Mutating a minibinder against archaeal ribosomal protein S4

The target was the archaeal 30S ribosomal protein S4: MKRKHKTYSRPKRPFEKQRIEEENKVKEEFGLKNKREIWKAEARIKEMREKAKNIISASPEKQKALFDQLKKIGLNVNSVSDILSLTREDYLKRRLQTVLVKKRLAKTAKEARQLIVHKKVIVNGHAVSIPSFVVPVSLEEKIELKPKKAKVKKVKEEKTVGEENA

The starting binder was a 65-residue minibinder: QEEEEEEELAELKLRIAEQRFLNAILRFLEKAESGDDDEIEDALWDLQMNYFDLVVERIDLAEAQ

This is the structural model for those sequences.
């Protein structure tokens, strides 16, 4: 009788509740629009793990090709084991939204998302409006914010009114 | 010969990877013109992953020759 091997059951409700709560924390921490952005990160980590598994016995040249590709996007891996240890949070840290906070160009992930969506972020001379853009290491130092404007016109209007009243 | 079969298999895999990479380029160009931000970024990621597959198949063919 194998009831002892099956005496514990994993009710879906307890695991789904814990997963939902963890996803809510990740969504809030990274300022994500929805949970699909979390599931995308998980899927991409899974894809990278599958590629690593397919080359675990391959020549060093093939392994290095994967390591170099992942290093270009800021995932500092030097072995198949490093790739298998990657988390969805490692991926999420490479999003343009997250990089802006890291570089202190935005105070919060929510602020970063607003700046990007409103085309206030310039990457290597080009406006990028995609918060999920995966930032290559080579471009990380080429991120800047557009200058603010329109306040000059408001200040002039207030000064003009004040001068007339004075 | 086994060596000839390995080279023929590597050549076939390379041609498949080349077609997948070309299709990924075409999909990216389509999404860059008419896709939303998520679709554009998805297509770019897929392009990068297919490029890696192409590099692997080029290495495999060189090793089989």
């Amino acid at each position: 009788m194998k009831r002892k091997h099956k005496t514990y059951s994993r009710p879906k409700r307890p695991f789904e509740k814990q997963r939902i709560e963890e996803e809510n924390k990740v969504k809030e921490e990274f300022g994500l629009k929805n949970k699909r952005e979390i599931w995308k990160a998980e899927a991409r980590i899974k894809e990278m793990r599958e590629k690593a598994k397919n080359i675990i016995s391959a020549s060093p040249e093939k392994q290095k090709a994967l390591f170099d590709q992942l290093k270009k996007i800021g995932l500092n891996v030097n072995s198949v084991s490093d790739i298998l240890s990657l988390t969805r949070e490692d991926y999420l840290k490479r999003r343009l939204q997250t990089v802006l906070v890291k570089k202190r160009l935005a105070k919060t992930a929510k602020e970063a998302r607003q700046l990007i969506v409103h085309k206030k972020v310039i990457v290597n001379g080009h406006a990028v409006s995609i918060p999920s853009f995966v930032v290559p290491v080579s471009l990380e130092e080429k991120i800047e914010l557009k200058p603010k404007k329109a306040k000059v016109k408001k200040v002039k209007e207030e000064k003009t009114v004040g001068e007339e009243n004075a | 010969q086994e060596e000839e079969e390995e080279e023929e298999l590597a050549e076939l895999k390379l041609r498949i990877a080349e077609q997948r990479f070309l299709n990924a380029i075409l999909r990216f160009l389509e999404k860059a013109e008419s896709g939303d931000d998520d679709e554009i970024e998805d297509a770019l990621w897929d392009l990068q992953m297919n490029y890696f597959d192409l590099v692997v198949e080029r290495i495999d063919l060189a090793e089989a020759q």

The site combined a helical surface of the target with neighbouring loops. It offered positive charges at Lys33, Lys40, Arg44, Lys51 and Lys62, nonpolar side chains at Met48, Leu66, Leu70 and Ile73, and a hydrophobic loop segment holding Ile130, Phe133 and Val134. The acidic binder lay across it using its second helix. All structures and binding outcomes here were computed, with no experimental measurements behind them. Each design was made from, and compared with, the best one so far, called the parent sequence.

Carrying D37T, the binder was predicted to bind like the parent sequence. Threonine rested against the target's Ile130 as aspartate had, suggesting that this contact did not need a charge. The mutation was not kept.

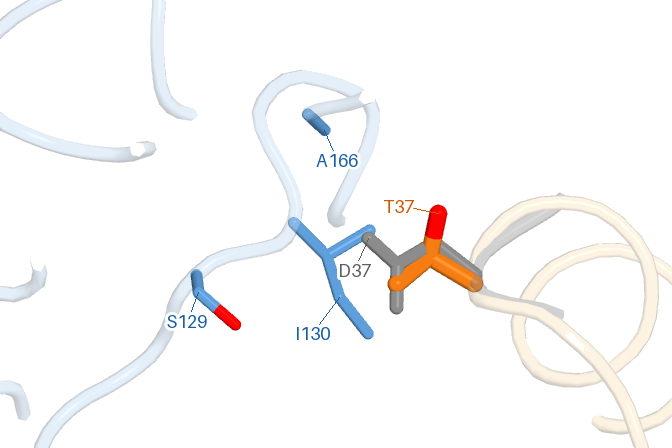
D37T is shown near target Ser129 and Ile130, with the old side chain gray, the new one orange and target residues blue. Here and below, any dashes link polar atoms that lie close in one sampled model; only those that persist from model to model count as bonds in the text.

All told, the W45F and F52A variant was predicted to bind far more weakly, and it was dropped. The binder's Trp45 had lain against target Arg44, Met48, Ile73 and Tyr91 and hydrogen-bonded to Glu47. Phenylalanine, smaller and without a ring nitrogen, kept only Arg44 and Met48. The binder's Phe52 had spanned target Lys51, Ala65, Leu66 and Gln69, whereas alanine reached only Gln69. Lost packing probably explained the drop, though the two mutations could not be separated.

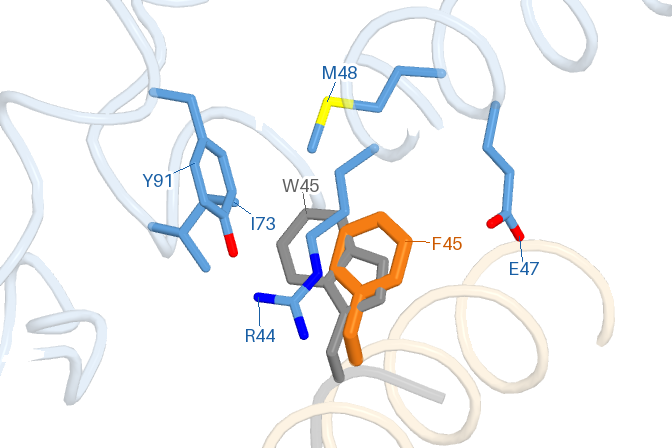
W45F is shown with target Arg44, Glu47, Met48, Ile73 and Tyr91.

It seemed that I59H with D60N left predicted affinity much lower, so neither was retained. Histidine kept the isoleucine's contact with target Lys62 but lost Glu61, while asparagine replaced a salt bridge to Lys62 with a hydrogen bond. Either change could have loosened this end of the helix.

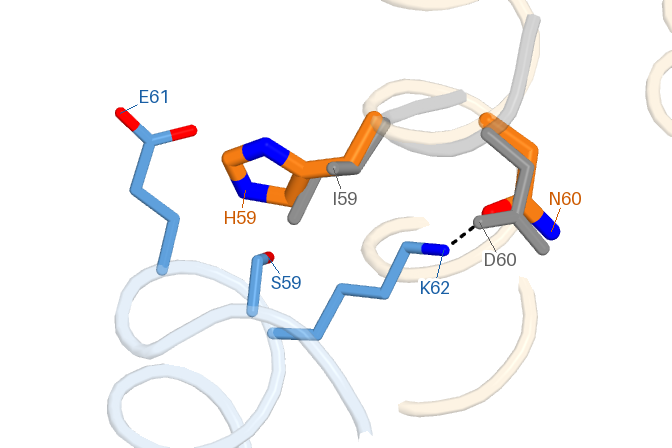
I59H and D60N are shown beside target Ser59, Glu61 and Lys62.

According to the prediction, the E41L and I59F variant bound far worse than the parent sequence, which stayed in place. Leucine gave up the salt bridges from binder Glu41 to target Lys40 and Arg44 and picked up Phe133. Phenylalanine at binder position 59 added target Ala65, while binder Ile40 lost target Ile130. The new hydrophobic contacts apparently could not offset the lost charge pairing, a poorer fit of the ring, or both.

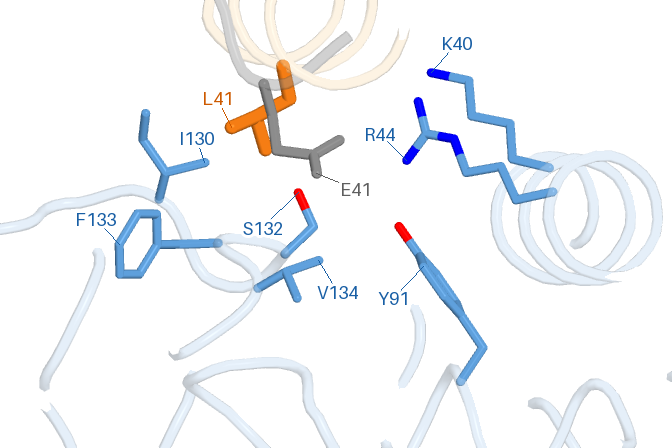
E41L is shown among target Lys40, Arg44, Ile130, Ser132 and Phe133.

Carrying F52Y, the binder was expected to bind about as well as the parent sequence. Tyrosine met the same target residues as phenylalanine: Lys51, Ala65, Leu66 and Gln69. Its hydroxyl found no new partner, and the mutation was left behind.

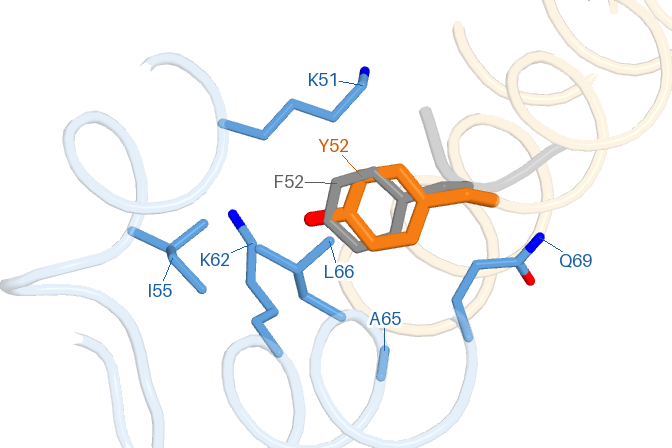
F52Y is shown with target Lys51, Ala65, Leu66 and Gln69.

Overall, the E41K and F52R variant was computed to bind far more weakly and was discarded. It could not be placed reliably on the target, so its contacts were unknown. Repulsion was a plausible cause, since positive side chains replaced a glutamate paired with target Lys40 and Arg44 and a ring lying against target Lys51.

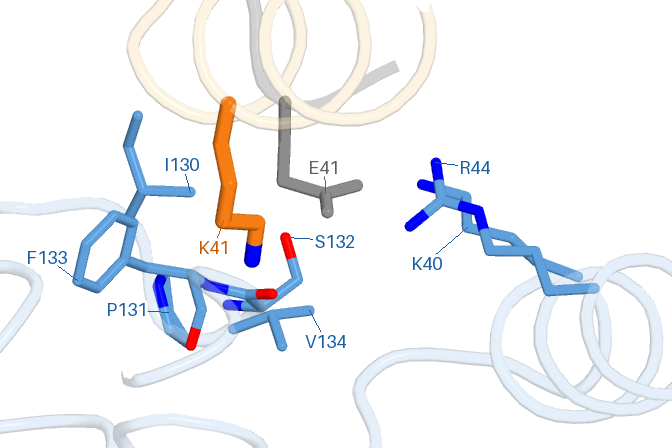
E41K, laid onto the earlier design's pose, is shown near target Lys40, Arg44, Ile130 and Ser132.

It appeared that Y51K with F52M raised predicted affinity, and this design became the parent sequence. Binder Tyr51 had made no lasting contact, and the new lysine only grazed target Gln69. Methionine kept Gln69 and reached target Leu70, giving up the ring's other contacts. Elsewhere, binder Trp45 gained target Val134 and binder Met49 gained a backbone hydrogen bond with target Lys51, although binder Asp46 came near the like-charged target Glu47. A flexible hydrophobic side chain may have let the helix settle better, but neither mutation was tried alone.

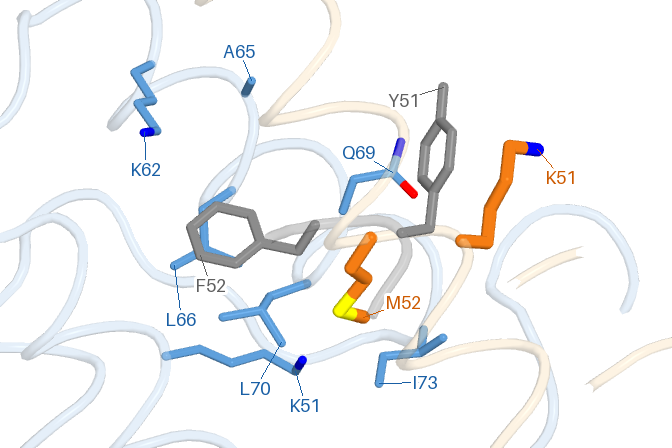
F52M and Y51K are shown with target Leu66, Gln69, Leu70 and Ile73.

By the prediction, the E41H and D60T variant bound much like the new parent sequence, and it was not adopted. Histidine lost the salt bridge to target Arg44 but hydrogen-bonded to the backbone of Ser132 and lay against Phe133 and Val134. Threonine exchanged the salt bridge to target Lys62 for a hydrogen bond. Gains along the loop may have balanced the losses.

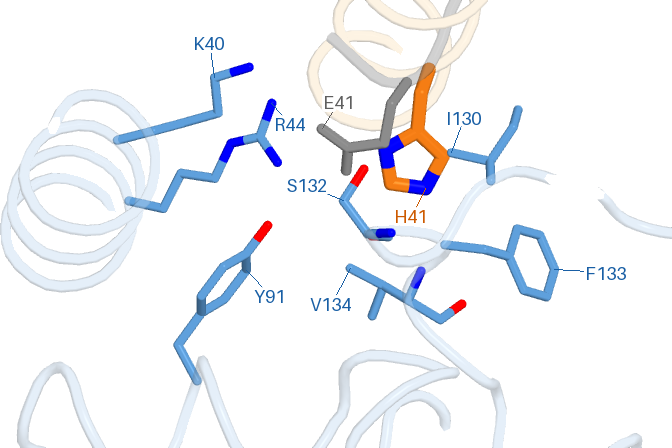
E41H is shown beside target Arg44, Ser132, Phe133 and Val134.

With K51L, the binder was modelled as binding like the parent sequence, which kept its lysine. Leucine likewise only brushed target Gln69, suggesting that the charge at binder position 51 mattered little.

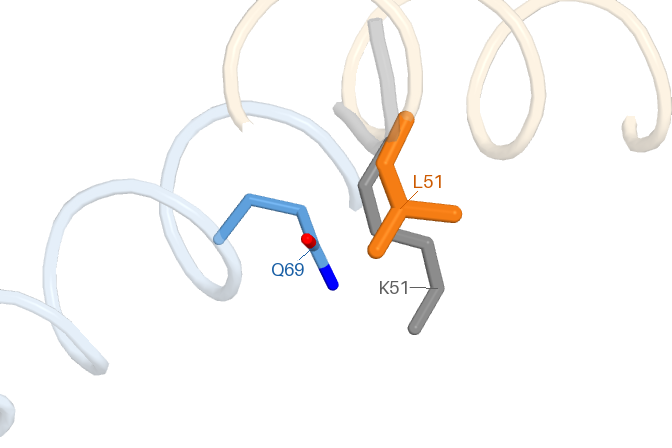
K51L is shown next to target Gln69.

All told, the E33R and V55A variant showed essentially no change in predicted binding and was set aside. Position 33, in the binder's first helix, had no stable contact with either charge. Alanine still touched target Gln69, so the extra bulk of valine seemed dispensable.

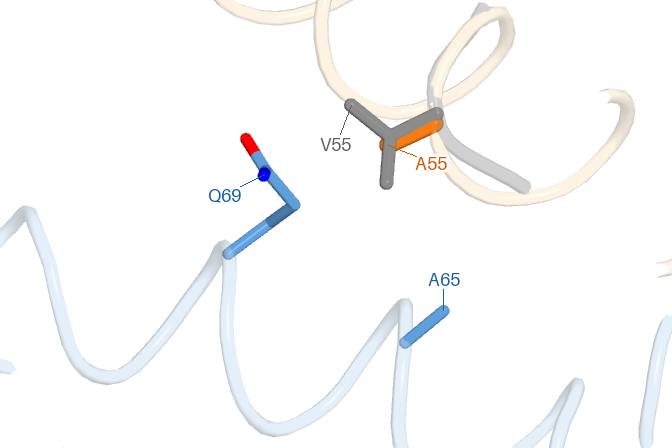
V55A is shown with target Ala65 and Gln69.

It seemed that V56R left computed affinity where it was, and valine stayed. That valine had touched target Lys62 and Leu66. Arginine kept Lys62, lost Leu66 and brought its charge close to target Lys51. Binder Met52 gained a contact with that same lysine, perhaps compensating.

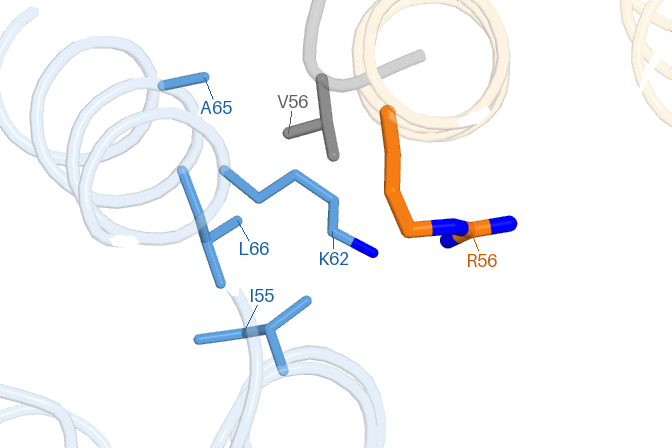
V56R is shown among target Ile55, Lys62, Ala65 and Leu66.

According to the prediction, the A32I variant bound no differently from the parent sequence. Neither side chain engaged the target steadily from this first-helix position, and the mutation was not kept.

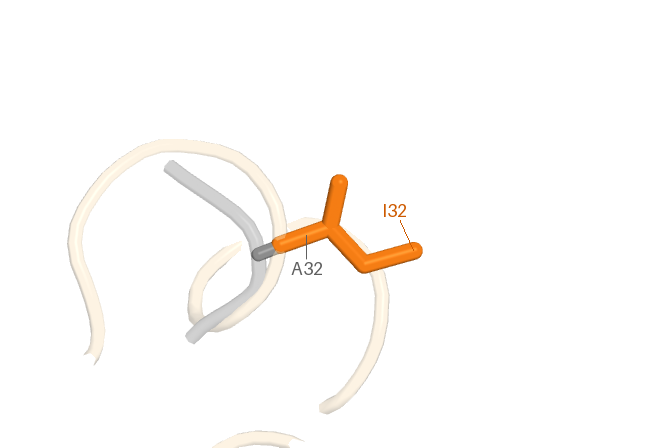
A32I is shown with no target residue close enough to draw.

Carrying M49R and E63D, the binder was predicted to bind worse than the parent sequence, and both were dropped. Arginine formed a salt bridge with target Glu47 but lost methionine's packing and backbone hydrogen bond with target Lys51. The shorter aspartate lost the hydrogen bond to target Ser59 while remaining near the negative Glu61. Binder Trp45 and Val56 also lost target Val134 and Leu66, respectively. The new salt bridge apparently did not repay these losses.

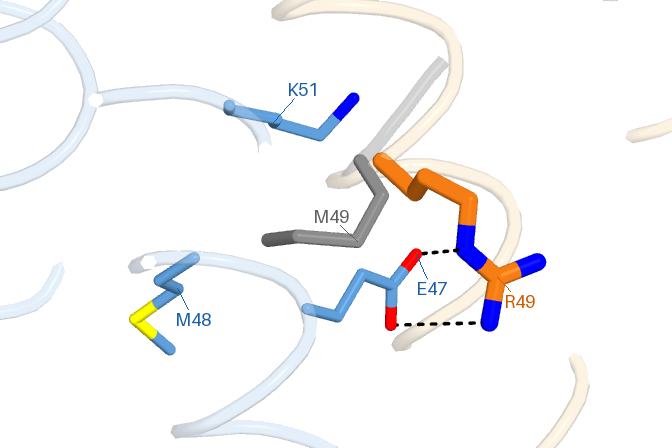
M49R is shown with target Glu47, Met48 and Lys51.

Taken together, E33D and D53H weakened predicted binding and were rejected. Binder position 33 still made no stable contact. Binder Asp53 had formed a salt bridge with target Lys51, which histidine scarcely reached, and the backbone hydrogen bond between binder Met49 and that lysine also vanished. This made D53H the likelier cause, although it was not isolated.

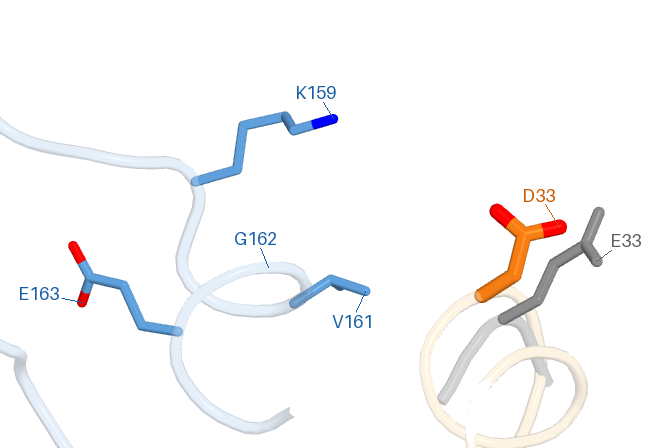
E33D is shown near target Lys159, Val161, Gly162 and Glu163.

It appeared that D38E left expected affinity about where it was, so aspartate was retained. The longer side chain moved its salt bridge from target Lys33 to Arg36 and escaped the nearby negative charge of Glu37, apparently an even exchange.

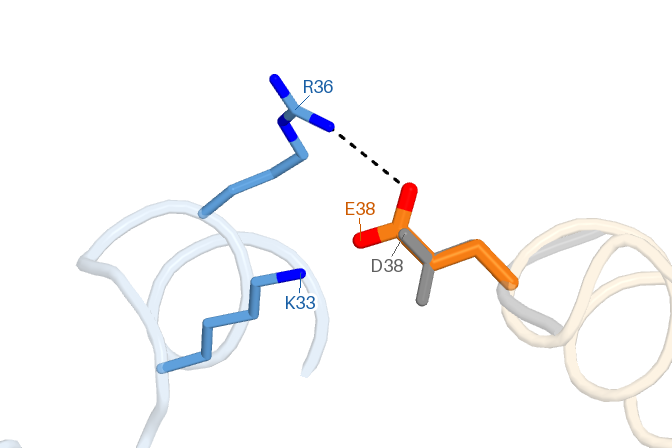
D38E is shown with target Lys33 and Arg36.

In the prediction, the I40W and D53Q variant bound far worse than the parent sequence and went no further. Tryptophan added target Phe133 to the existing Ile130 contact, but binder Glu41 lost Ile130, and binder Trp45 lost target Ile73 and Val134. Neutral glutamine gave up the salt bridge and hardly met target Lys51. The bulky ring may have displaced its neighbours, compounding the loss of the charge pair.

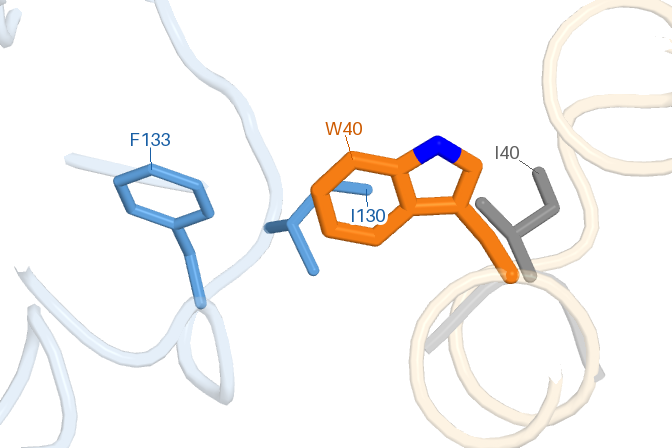
I40W is shown beside target Ile130 and Phe133.

Carrying E33M, the binder was computed to bind like the parent sequence, which was unchanged. As with the charged residues tried there, methionine found no lasting hold on the target.

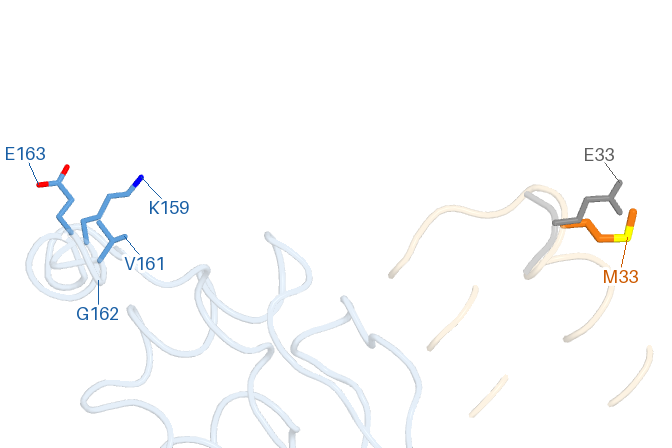
E33M is shown near target Lys159, Val161, Gly162 and Glu163.

All told, the D60G variant was predicted to bind more strongly, and it became the parent sequence. Glycine gave up aspartate's packing and salt bridge with target Lys62, but binder Glu57 took over the pairing, and binder Met52 gained target Leu66. Glycine usually costs helix stability, yet removing the side chain may have allowed a better seating here. The earlier designs with asparagine or threonine at this position had not gained the Glu57 bridge.

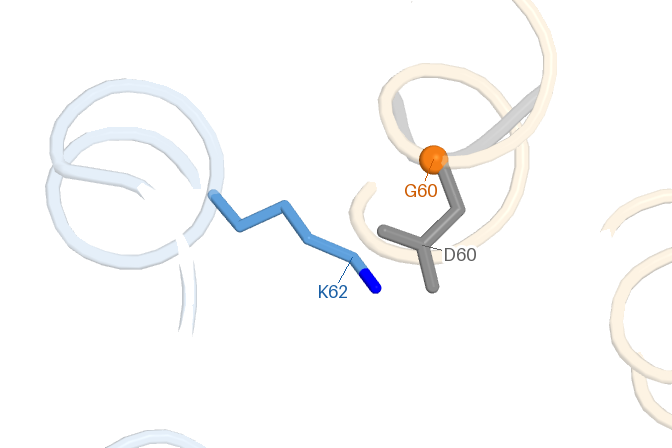
D60G is shown next to target Lys62.

It seemed that L44R with D46R left predicted affinity where it was, and neither was carried forward. Arginine at binder position 44 lay against target Phe133 as leucine had, while arginine at binder position 46 turned a repulsion with target Glu47 into a salt bridge. The contacts did not explain why this brought no gain.

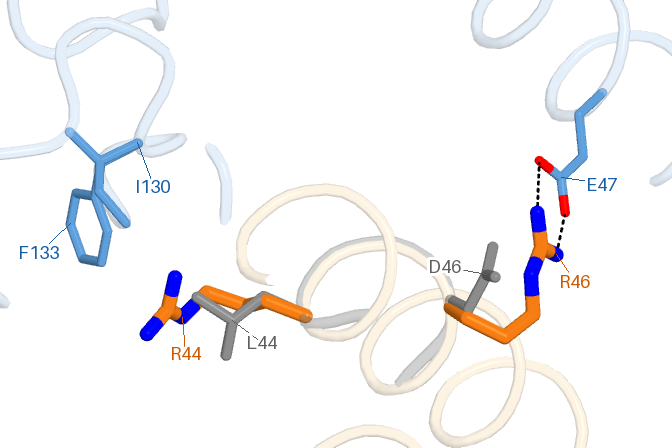
L44R and D46R are shown with target Glu47, Ile130 and Phe133.

The best design overall carried Y51K, F52M and D60G and was predicted to bind far better than the starting binder: QEEEEEEELAELKLRIAEQRFLNAILRFLEKAESGDDDEIEDALWDLQMNKMDLVVERIGLAEAQ

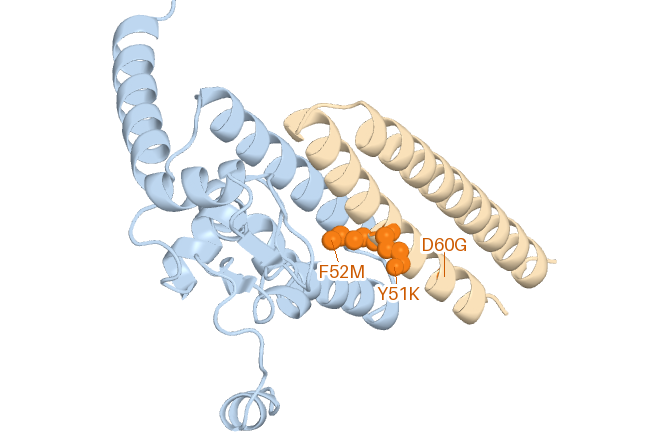
The final complex is shown with the target pale blue, the binder pale orange and the mutated positions Y51K, F52M and D60G as orange spheres.

The predictions favored a binder helix with a hydrophobic centre and acidic side chains facing the target's lysines and arginines. At the centre, they favored tryptophan at binder position 45 against target Met48, Ile73 and Tyr91, methionine at 49 along target Lys51, and a sizeable hydrophobic residue at 52 near target Leu66 and Leu70, with methionine in the best design. Binder Ile40 and Leu44 covered the target's Ile130 and Phe133, and binder Ile59 lay against target Glu61 and Lys62.

Around that centre, the favored design paired binder Glu41 and Asp42 with the target's Lys40 and Arg44 patch, binder Asp53 with target Lys51, and binder Glu57 with target Lys62, alongside glycine at binder position 60. Binder positions 32, 33, 37, 38, 51, 55 and 56 accepted substitutions with little predicted effect.

The predictions disfavored designs that shrank the binder's central aromatic residues, put positive charges at 41 and 52, removed the acid at 53, placed rings at 40 or 59, or combined arginine at 49 with a shorter acid at 63. Each of these cautions came from paired mutations, so the share of any single position remained an inference.